User: The target is riboflavin synthase from a Gammaproteobacteria bacterium: MFSGIVQSLGTIISISEAGEIVTLEVQATEDFTKDLKVGDSVAVDGVCLTLTKSESDRMFFDAVPETLSKTLIKSYTKGTKVNLEPSLKFNDSVGGHIVSGHIHTTGHVNQVEIHGDAKDIVIDAGADWGKFLFEKGYIGINGCSITLGEITEGRFIVHLIPETLRATNLDNLVYGSQVNLEFDQNTITVVETTERILRDQAK

The starting nanobody is: QVQLQESGGGLVQAGGSLRLSCAASGSFFSSALVGWYRQAPGKQREFVAISDNIITAYAGSVKGRFTISRDNAKNTVYLQMNSLEPEDTAVYYCNVKFGDDQYWGQGTQVTVSA

Structure prediction before any mutation:
């Protein structure tokens, strides 16, 4: 589990395939890596990956086919900036939203509007995912827990404050950029419970 | 460990109202999915209501009569039950879900007399 608060930016150093497995080499800082052990979980752009090797400021992860099919990992290249968060520790506090690191789908940026040091970004998650989007709810975008603004079908706006833009790769988003999306599991559960009740009543 | 304590059950005449409370221990309450379930004699436990911080779902039999709410500062979830009917007679259970973990209260009896 993760808080959805990015702690460091990383840089993709290499991507290699062996069979159906992709291995990522990610550069961070020695401060980020110093307390990590092989087997620990790290969110890489919101994707929960298991650390297989760590050397100084470098981390290595393997991504399996299911993860690759749902995320942007196969599209990463050398130099790609990624958001990094280590898994939550015992007794860590969370503020109204947690992220699992299990990405549901990818979305794309439809619009970026700059407001001084802040930005408004419109993202299209696709019509099938619109039922999980609610204004003032939460969504994970590249591992960042962000409050949802106005919703129109499968599109949503987010209001990114300067601190978020400085601390994450969300400042790099432009029209057509893709993002990893994780919907709020609590919201999914409420929606799916409602759908089950309605189906059972129609029988 | 999270502990849940229900209160507010009792005997009420049809058409009456009750408010159930469930106090939770632990620091994760504001991030949790909260809910109420009930079990009538000789029946399986059935869904009544669930809520995150934004949206709710209700069983069809209680929609419009029951209202789930929460107070995150007090780590407490409520069920306001109005226009009670004899069919609402059951043991009512508080439920809290956080990540893969699920916690249940011991239940509070609600009895609605004709």
């Amino acid at each position: 589990m993760f808080s959805g608060i990015v702690q460091s930016l990383g840089t993709i150093i290499s991507i290699s395939e062996a069979g159906e497995i992709v291995t990522l080499e990610v550069q961070a800082t020695e401060d980020f890596t110093k307390d990590l052990k092989v087997g620990d979980s790290v969110a890489v752009d919101g994707v929960c990956l298991t650390l297989t090797k760590s050397e100084s400021d470098r981390m290595f992860f393997d991504a399996v086919p299911e993860t690759l099919s749902k995320t942007l990992i196969k599209s990463y290249t050398k130099g790609t900036k990624v958001n990094l968060e280590p898994s939550l520790k015992f007794n860590d506090s969370v503020g109204g939203h947690i992220v699992s690191g299990h990405i549901h789908t990818t979305g794309h940026v439809n619009q970026v509007e700059i407001h001084g040091d802040a930005k408004d970004i419109v993202i299209d998650a696709g019509a099938d995912w619109g039922k999980f989007l609610f204004e003032k709810g939460y969504i994970g975008i590249n591992g960042c827990s962000i409050t949802l603004g106005e919703i129109t079908e499968g599109r949503f706006i987010v209001h990114l404050i300067p601190e978020t833009l400085r601390a994450t790769n969300l400042d790099n988003l432009v029209y057509g950029s893709q993002v990893n999306l994780e919907f709020d599991q609590n919201t999914i559960t409420v929606v799916e419970t409602t759908e089950r009740i309605l189906r059972d009543q129609a029988k | 460990q999270v502990q849940l304590q229900e209160s507010g059950g009792g005997l009420v005449q049809a058409g009456g109202s009750l408010r159930l409370s469930c106090a939770a221990s632990g620091s994760f309450f504001s991030s949790a999915l909260v809910g109420w379930y009930r079990q009538a004699p000789g029946k399986q436990r059935e869904f009544v209501a669930i809520s995150d911080n934004i949206i709710t779902a209700y069983a069809g039999s209680v929609k419009g009569r029951f209202t789930i709410s929460r107070d995150n500062a007090k780590n407490t979830v409520y069920l306001q039950m109005n226009s009670l009917e004899p069919e609402d007679t059951a043991v009512y259970y508080c439920n809290v879900k956080f990540g893969d973990d699920q916690y249940w209260g011991q239940g509070t009896q609600v009895t609605v007399s004709a």

How does it sit on the target?

Expert: All structures and binding effects here are predicted by computation, not measured. Residues are numbered sequentially along each chain, rather than by an antibody scheme.

The nanobody lies along a target helix, with its Leu33, Phe47, Ile50 and Ile55 covering the stretch from Asn186 to Ile197. In CDR1, Ser31 hydrogen bonds to the target's Gly96 and Asn186. In CDR2, Asp52 bonds to the target's Thr187 near the like-charged Asp184, while Ile54 and Ile55 reach its Lys136 and Phe134. In CDR3, Phe98 rests against the target's Met1, Val94 and Ile98.

Each swap changes a binder residue, and each variant is compared with the reference, the best design so far.

User: What does Ser31His do?

Expert: Ser31 bonds to the backbone of the target's Gly96 and, through its own backbone, to Asn186. The swap is predicted to be tolerated, with no real change, so the reference stays. Histidine keeps both bonds, which suggests there is room for a ring but little to gain from it.

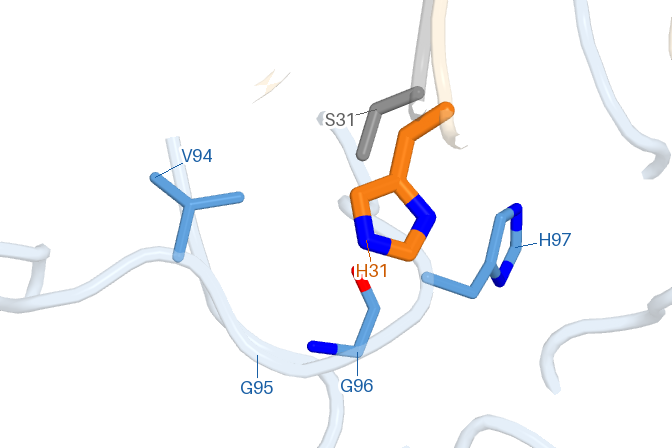
Ser31His beside the target's Val94 to His97, with the old side chain gray, the new one orange and target residues blue. Here and below, any dashes link polar atoms that lie close in one sampled model; some don't hold up in repeat predictions, and the text doesn't count them.

User: And Ala32Gln, next door?

Expert: Ala32 only grazes the target's Asn186. Glutamine is predicted to be severely damaging, leaving no reliable binding arrangement. So faint a contact doesn't explain the loss, though a long polar side chain may disturb CDR1.

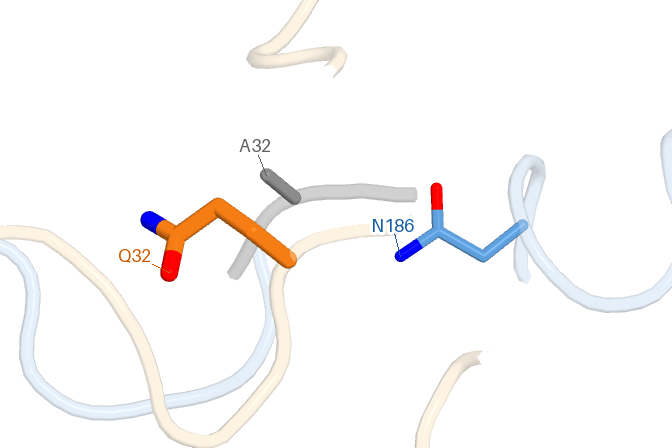
Ala32Gln with the target's Asn186.

User: What about Thr56Ser in CDR2?

Expert: Thr56 brushes the target's Val190. This swap is predicted to be advantageous, and the variant becomes the reference. Serine lightly touches both Val190 and Thr194. That hardly accounts for the gain, but losing a methyl group may let the loop settle against the helix.

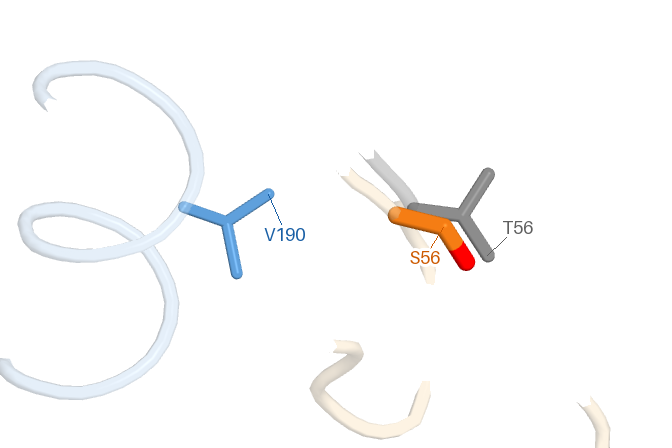
Thr56Ser with the target's Val190.

User: How does Ile55Val fare?

Expert: In the reference, Ile55 lies against the target's Phe134 and Val190. Valine is predicted to be damaging, so isoleucine stays. The same two contacts remain, but with one carbon fewer, valine probably fills this hydrophobic space less completely.

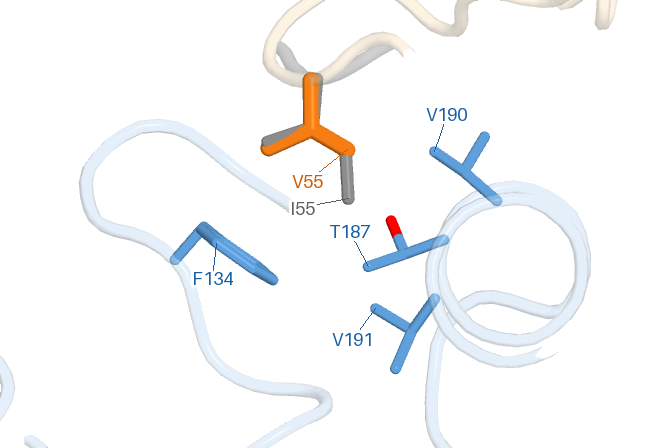
Ile55Val among the target's Phe134, Thr187, Val190 and Val191.

User: Suppose Phe28Leu and Leu33Pro come together?

Expert: Phe28 has no consistent target contact, while Leu33 sits on the helix at Asn186 and Thr189. The pair is predicted to be highly damaging, and no dependable complex emerges. Proline could remove helix packing and strain the backbone, but Phe28 might support the loop, so neither swap can be singled out.

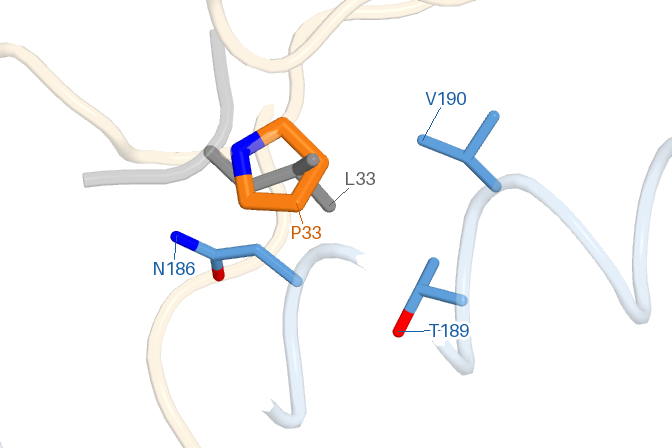
Leu33Pro beside the target's Asn186, Thr189 and Val190.

User: What happens with Ile55Phe?

Expert: This again replaces the isoleucine touching the target's Phe134 and Val190. The prediction is a very damaging swap, with the nanobody's placement now uncertain. Phenylalanine is hydrophobic too, but its rigid ring is probably the wrong shape for the space.

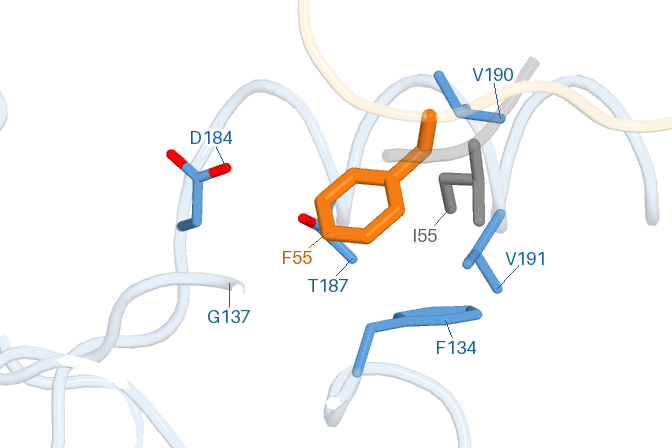
Ile55Phe with target residues including Phe134, Thr187, Val190 and Val191.

User: And Ser31Gly?

Expert: Ser31 still has its bonds to the target's Gly96 and Asn186. Removing the side chain is predicted to be tolerated, leaving the reference as it is. The Gly96 bond disappears while the backbone bond to Asn186 survives, so the serine hydroxyl seems dispensable.

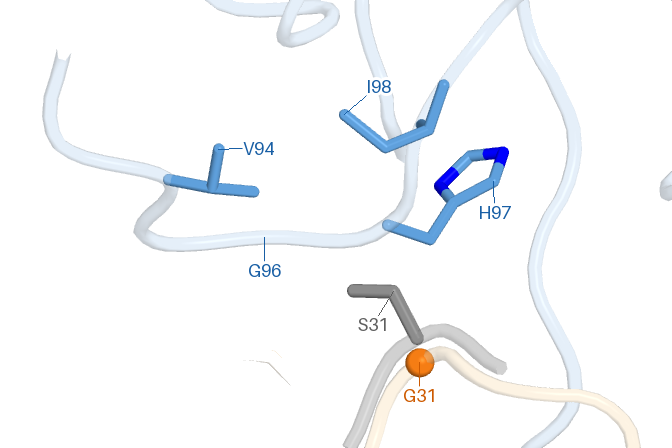
Ser31Gly near the target's Val94, Gly96, His97 and Ile98.

User: How about Asp52Phe?

Expert: In the reference, Asp52 presses against the target's Asn186 and hydrogen bonds to Thr187. Phenylalanine is predicted to be strongly damaging, and gives no trustworthy docking. A large ring probably crowds this polar spot at the start of the helix.

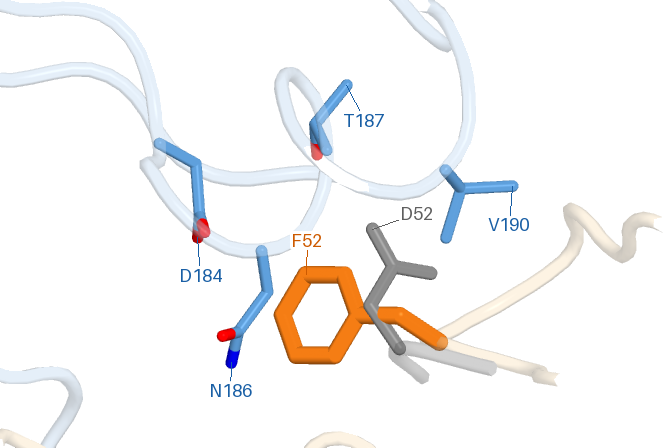
Asp52Phe with the target's Asp184, Asn186, Thr187 and Val190.

User: What do Ser56Tyr and Gly99Tyr do together?

Expert: Ser56 skims the target's Val190 and Thr194, and the binder's Gly99 just reaches Met1. The combination is predicted to be very damaging, so neither is kept. Tyr56 makes the same faint contacts, while Tyr99 meets the target's Met1 and Ile98 and bonds to its Val99 backbone. Binder Ile55 gains Thr187, but Ala57 loses Thr193. The added bulk may shift the nanobody on the helix, though which tyrosine is responsible is unclear.

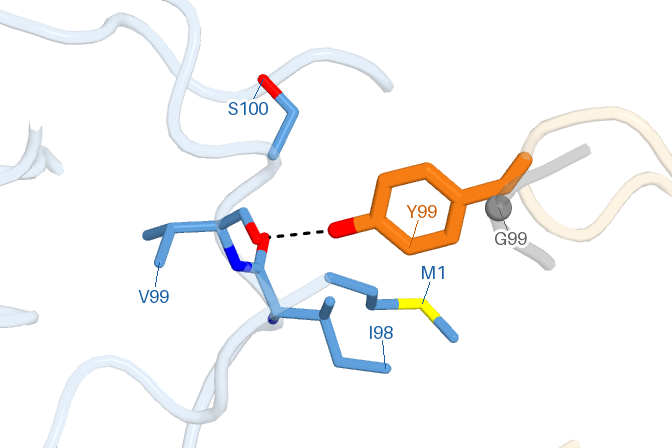
Gly99Tyr with the target's Met1, Ile98, Val99 and Ser100.

User: And Leu33His with Asp52Thr?

Expert: Leu33 covers the target's Asn186 and Thr189, and Asp52 contacts Asn186 and Thr187. Together the swaps are predicted to be severely damaging, with no clear bound position. A polar ring may be a poor substitute for leucine, but this variant alone can't separate the two changes.

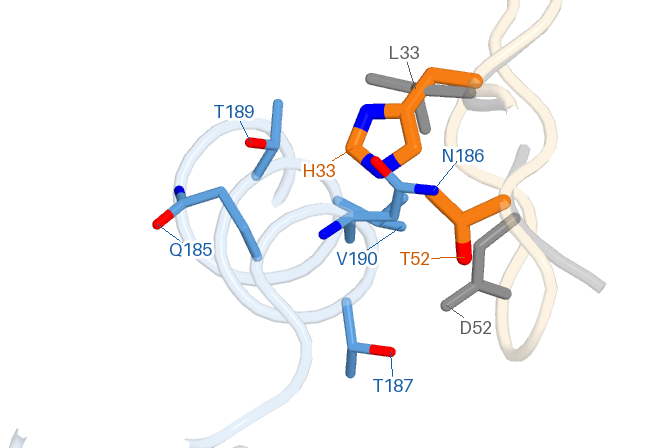
Leu33His and Asp52Thr overlaid on the reference pose, beside the target's Gln185, Asn186, Thr187, Thr189 and Val190.

User: What if Asp52Thr is paired with Ile54Val?

Expert: Asp52 has those same contacts, and Ile54 leans on the target's Phe134 and Lys136. This pair is predicted to be advantageous, and both swaps join Ser56 in the new reference. Thr52 keeps Asn186 but loses the Thr187 bond, and Val54 retains only Lys136. Elsewhere, binder Ile55 gains Thr187 and Phe98 gains Val94.

Removing a negative charge near the target's Asp184 may help, although neither swap appears alone. Since threonine is acceptable here, His33 looks the likelier cause of the previous loss.

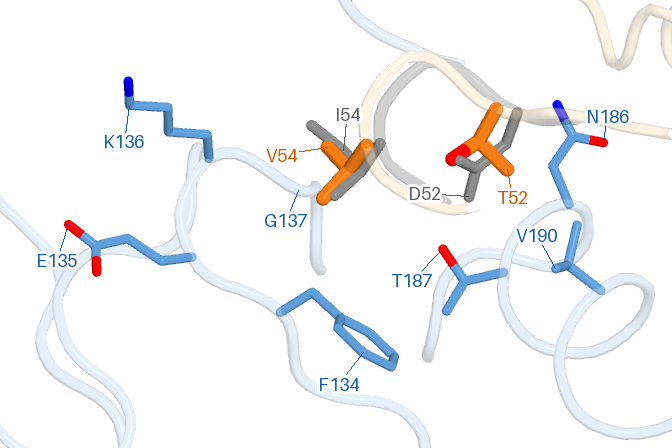
Asp52Thr and Ile54Val with the target's Phe134 to Gly137, Asn186, Thr187 and Val190.

User: What does Leu33Arg do?

Expert: Leu33 still rests on the target's Asn186 and Thr189. Arginine is predicted to be highly damaging, and no convincing complex forms. All the variants that replace this leucine fare badly, which suggests that the helix face needs a nonpolar side chain of about its shape.

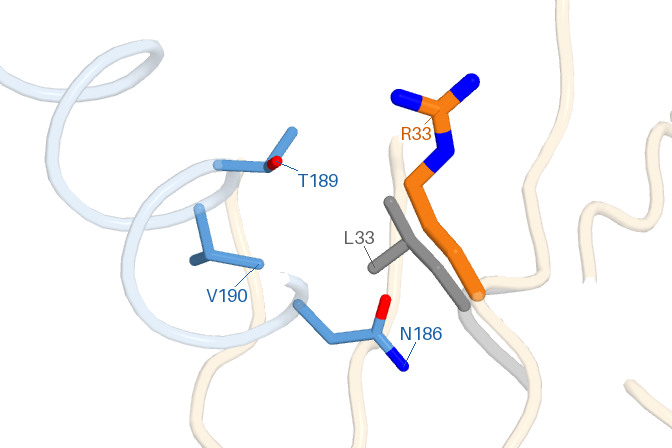
Leu33Arg overlaid on the reference pose, beside the target's Asn186, Thr189 and Val190.

User: And Ala57Ser?

Expert: Ala57 sits against the target's Thr193. Adding one hydroxyl is predicted to be severely damaging, leaving the binding mode unresolved. The methyl group may occupy a tight spot where a hydroxyl would shed water without finding a hydrogen bond partner.

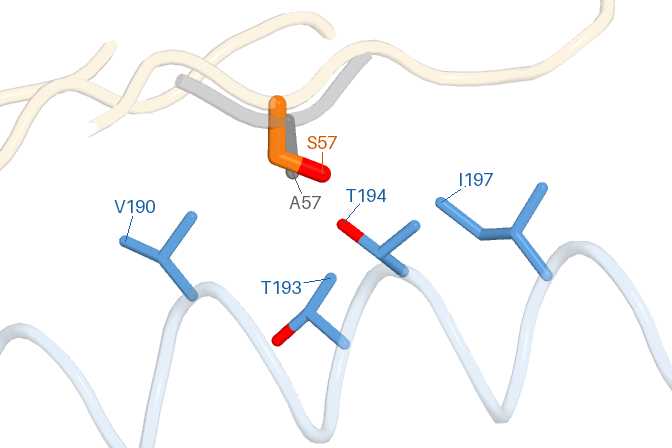
Ala57Ser overlaid on the reference pose, with the target's Val190, Thr193, Thr194 and Ile197.

User: How does Ala32Val compare?

Expert: Ala32 has only its glancing contact with the target's Asn186. Valine is predicted to be tolerated, making no appreciable difference, so alanine stays. The contact remains faint. Given the glutamine result, this position seems to accept compact nonpolar side chains without contributing much itself.

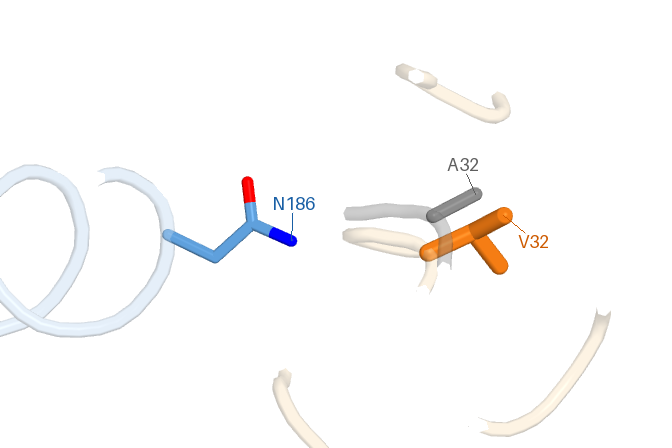
Ala32Val with the target's Asn186.

User: What about Phe98Ile in CDR3?

Expert: The binder's Phe98 lies against the target's Val94 and Ile98. The swap is predicted to be very damaging, with no reliable placement. Isoleucine is still hydrophobic, but probably lacks the reach and flat face to cover both residues.

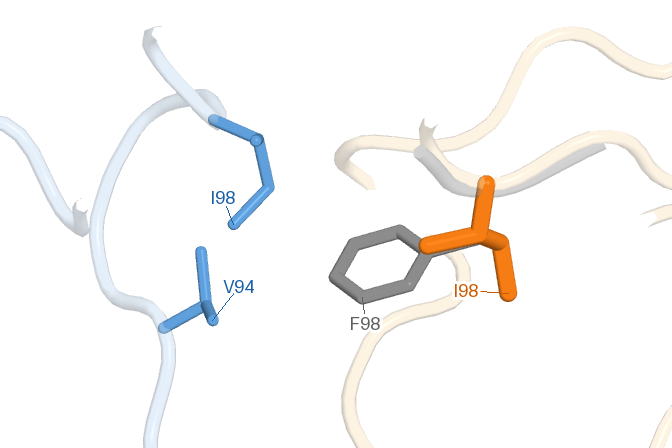
Phe98Ile overlaid on the reference pose, beside the target's Val94 and Ile98.

User: And Phe98Tyr?

Expert: This replaces the same ring on the target's Val94 and Ile98. Tyrosine too is predicted to be strongly damaging, and the docking becomes uncertain. It differs only by a hydroxyl, so the ring's tip may face a snug, nonpolar space.

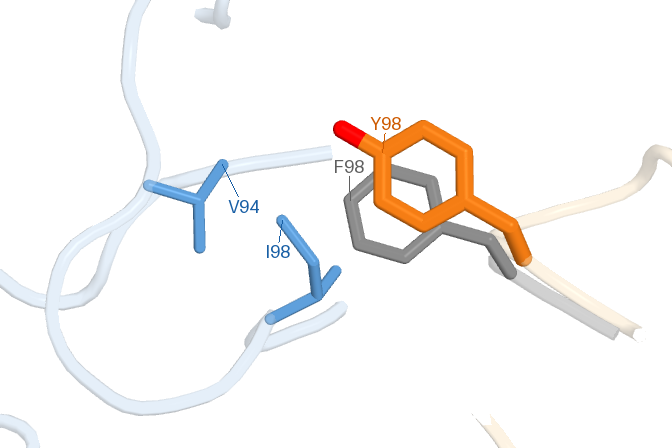
Phe98Tyr overlaid on the reference pose, beside the target's Val94 and Ile98.

User: What comes of Ser31Ala?

Expert: Ser31 bonds to the target's Gly96 backbone and to Asn186. Alanine is predicted to be advantageous, and it is carried into the reference. Its methyl group nestles against Gly96 and His97, the backbone bond to Asn186 holds, and binder Ser30 gains a bond to the target's Gly95 backbone. A methyl may fit this loop more closely than serine or histidine while supplying packing that glycine lacks.

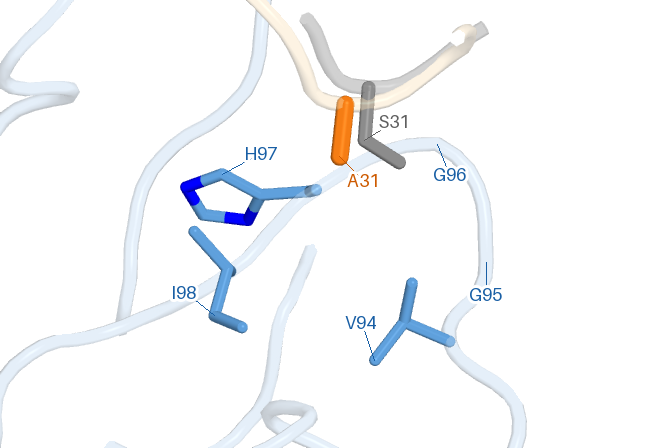
Ser31Ala against the target's loop from Val94 to Ile98.

User: And Ile55Arg?

Expert: Ile55 now contacts the target's Phe134, Thr187 and Val190. Arginine is predicted to be severely damaging, with no credible bound arrangement, so the reference stands. A long, charged side chain probably suits this largely hydrophobic space poorly. With valine and phenylalanine also losing, both shape and chemistry seem to matter.

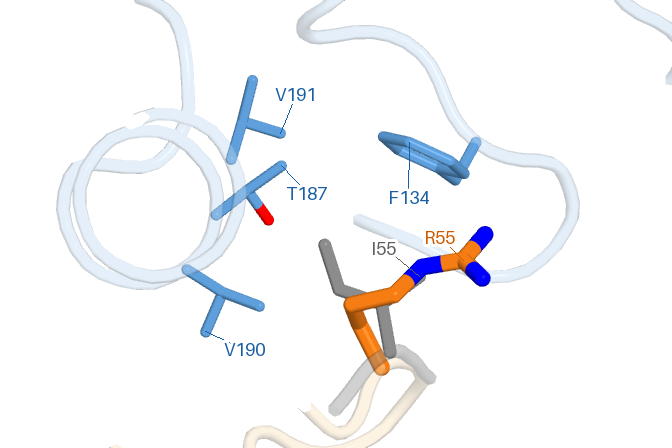
Ile55Arg overlaid on the reference pose, among the target's Phe134, Thr187, Val190 and Val191.

User: Which design comes out best overall?

Expert: The one carrying Ser31Ala, Asp52Thr, Ile54Val and Thr56Ser. It is predicted to be far better than the start, and its interface is modelled with confidence.

Its sequence is: QVQLQESGGGLVQAGGSLRLSCAASGSFFSAALVGWYRQAPGKQREFVAISTNVISAYAGSVKGRFTISRDNAKNTVYLQMNSLEPEDTAVYYCNVKFGDDQYWGQGTQVTVSA

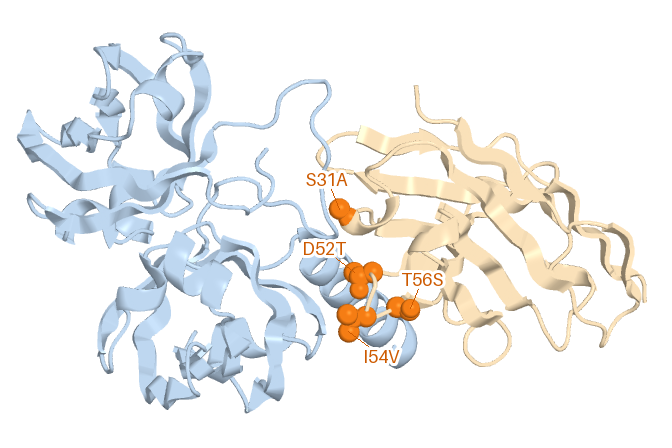
The whole final complex, with the target pale blue, the binder pale orange and side chains that differ from the start as orange spheres.

User: What does this target want from a binder?

Expert: The predictions favor closely fitted, mostly nonpolar side chains along the target's helix: binder Leu33 on Asn186 and Thr189, Ile55 among Phe134, Thr187 and Val190, and Ala57 on Thr193. Binder Phe47 and Ile50 also cover the helix, though no variant tests them.

At the target's loop from Val94 to Ile98, they favor phenylalanine at binder position 98 and alanine at 31, with backbone hydrogen bonds from Ala31 to Asn186 and a bond from Ser30 to the Gly95 backbone. In CDR2 they favor modest, uncharged side chains: serine at 56, and threonine at 52 together with valine at 54.

They argue against arginine at binder positions 33 and 55, aromatic bulk at 52 and 55, glutamine at 32, and paired tyrosines at 56 and 99. Even subtle changes to the close contacts are predicted to be costly, whether shortening Ile55 or adding a hydroxyl to Ala57 or Phe98.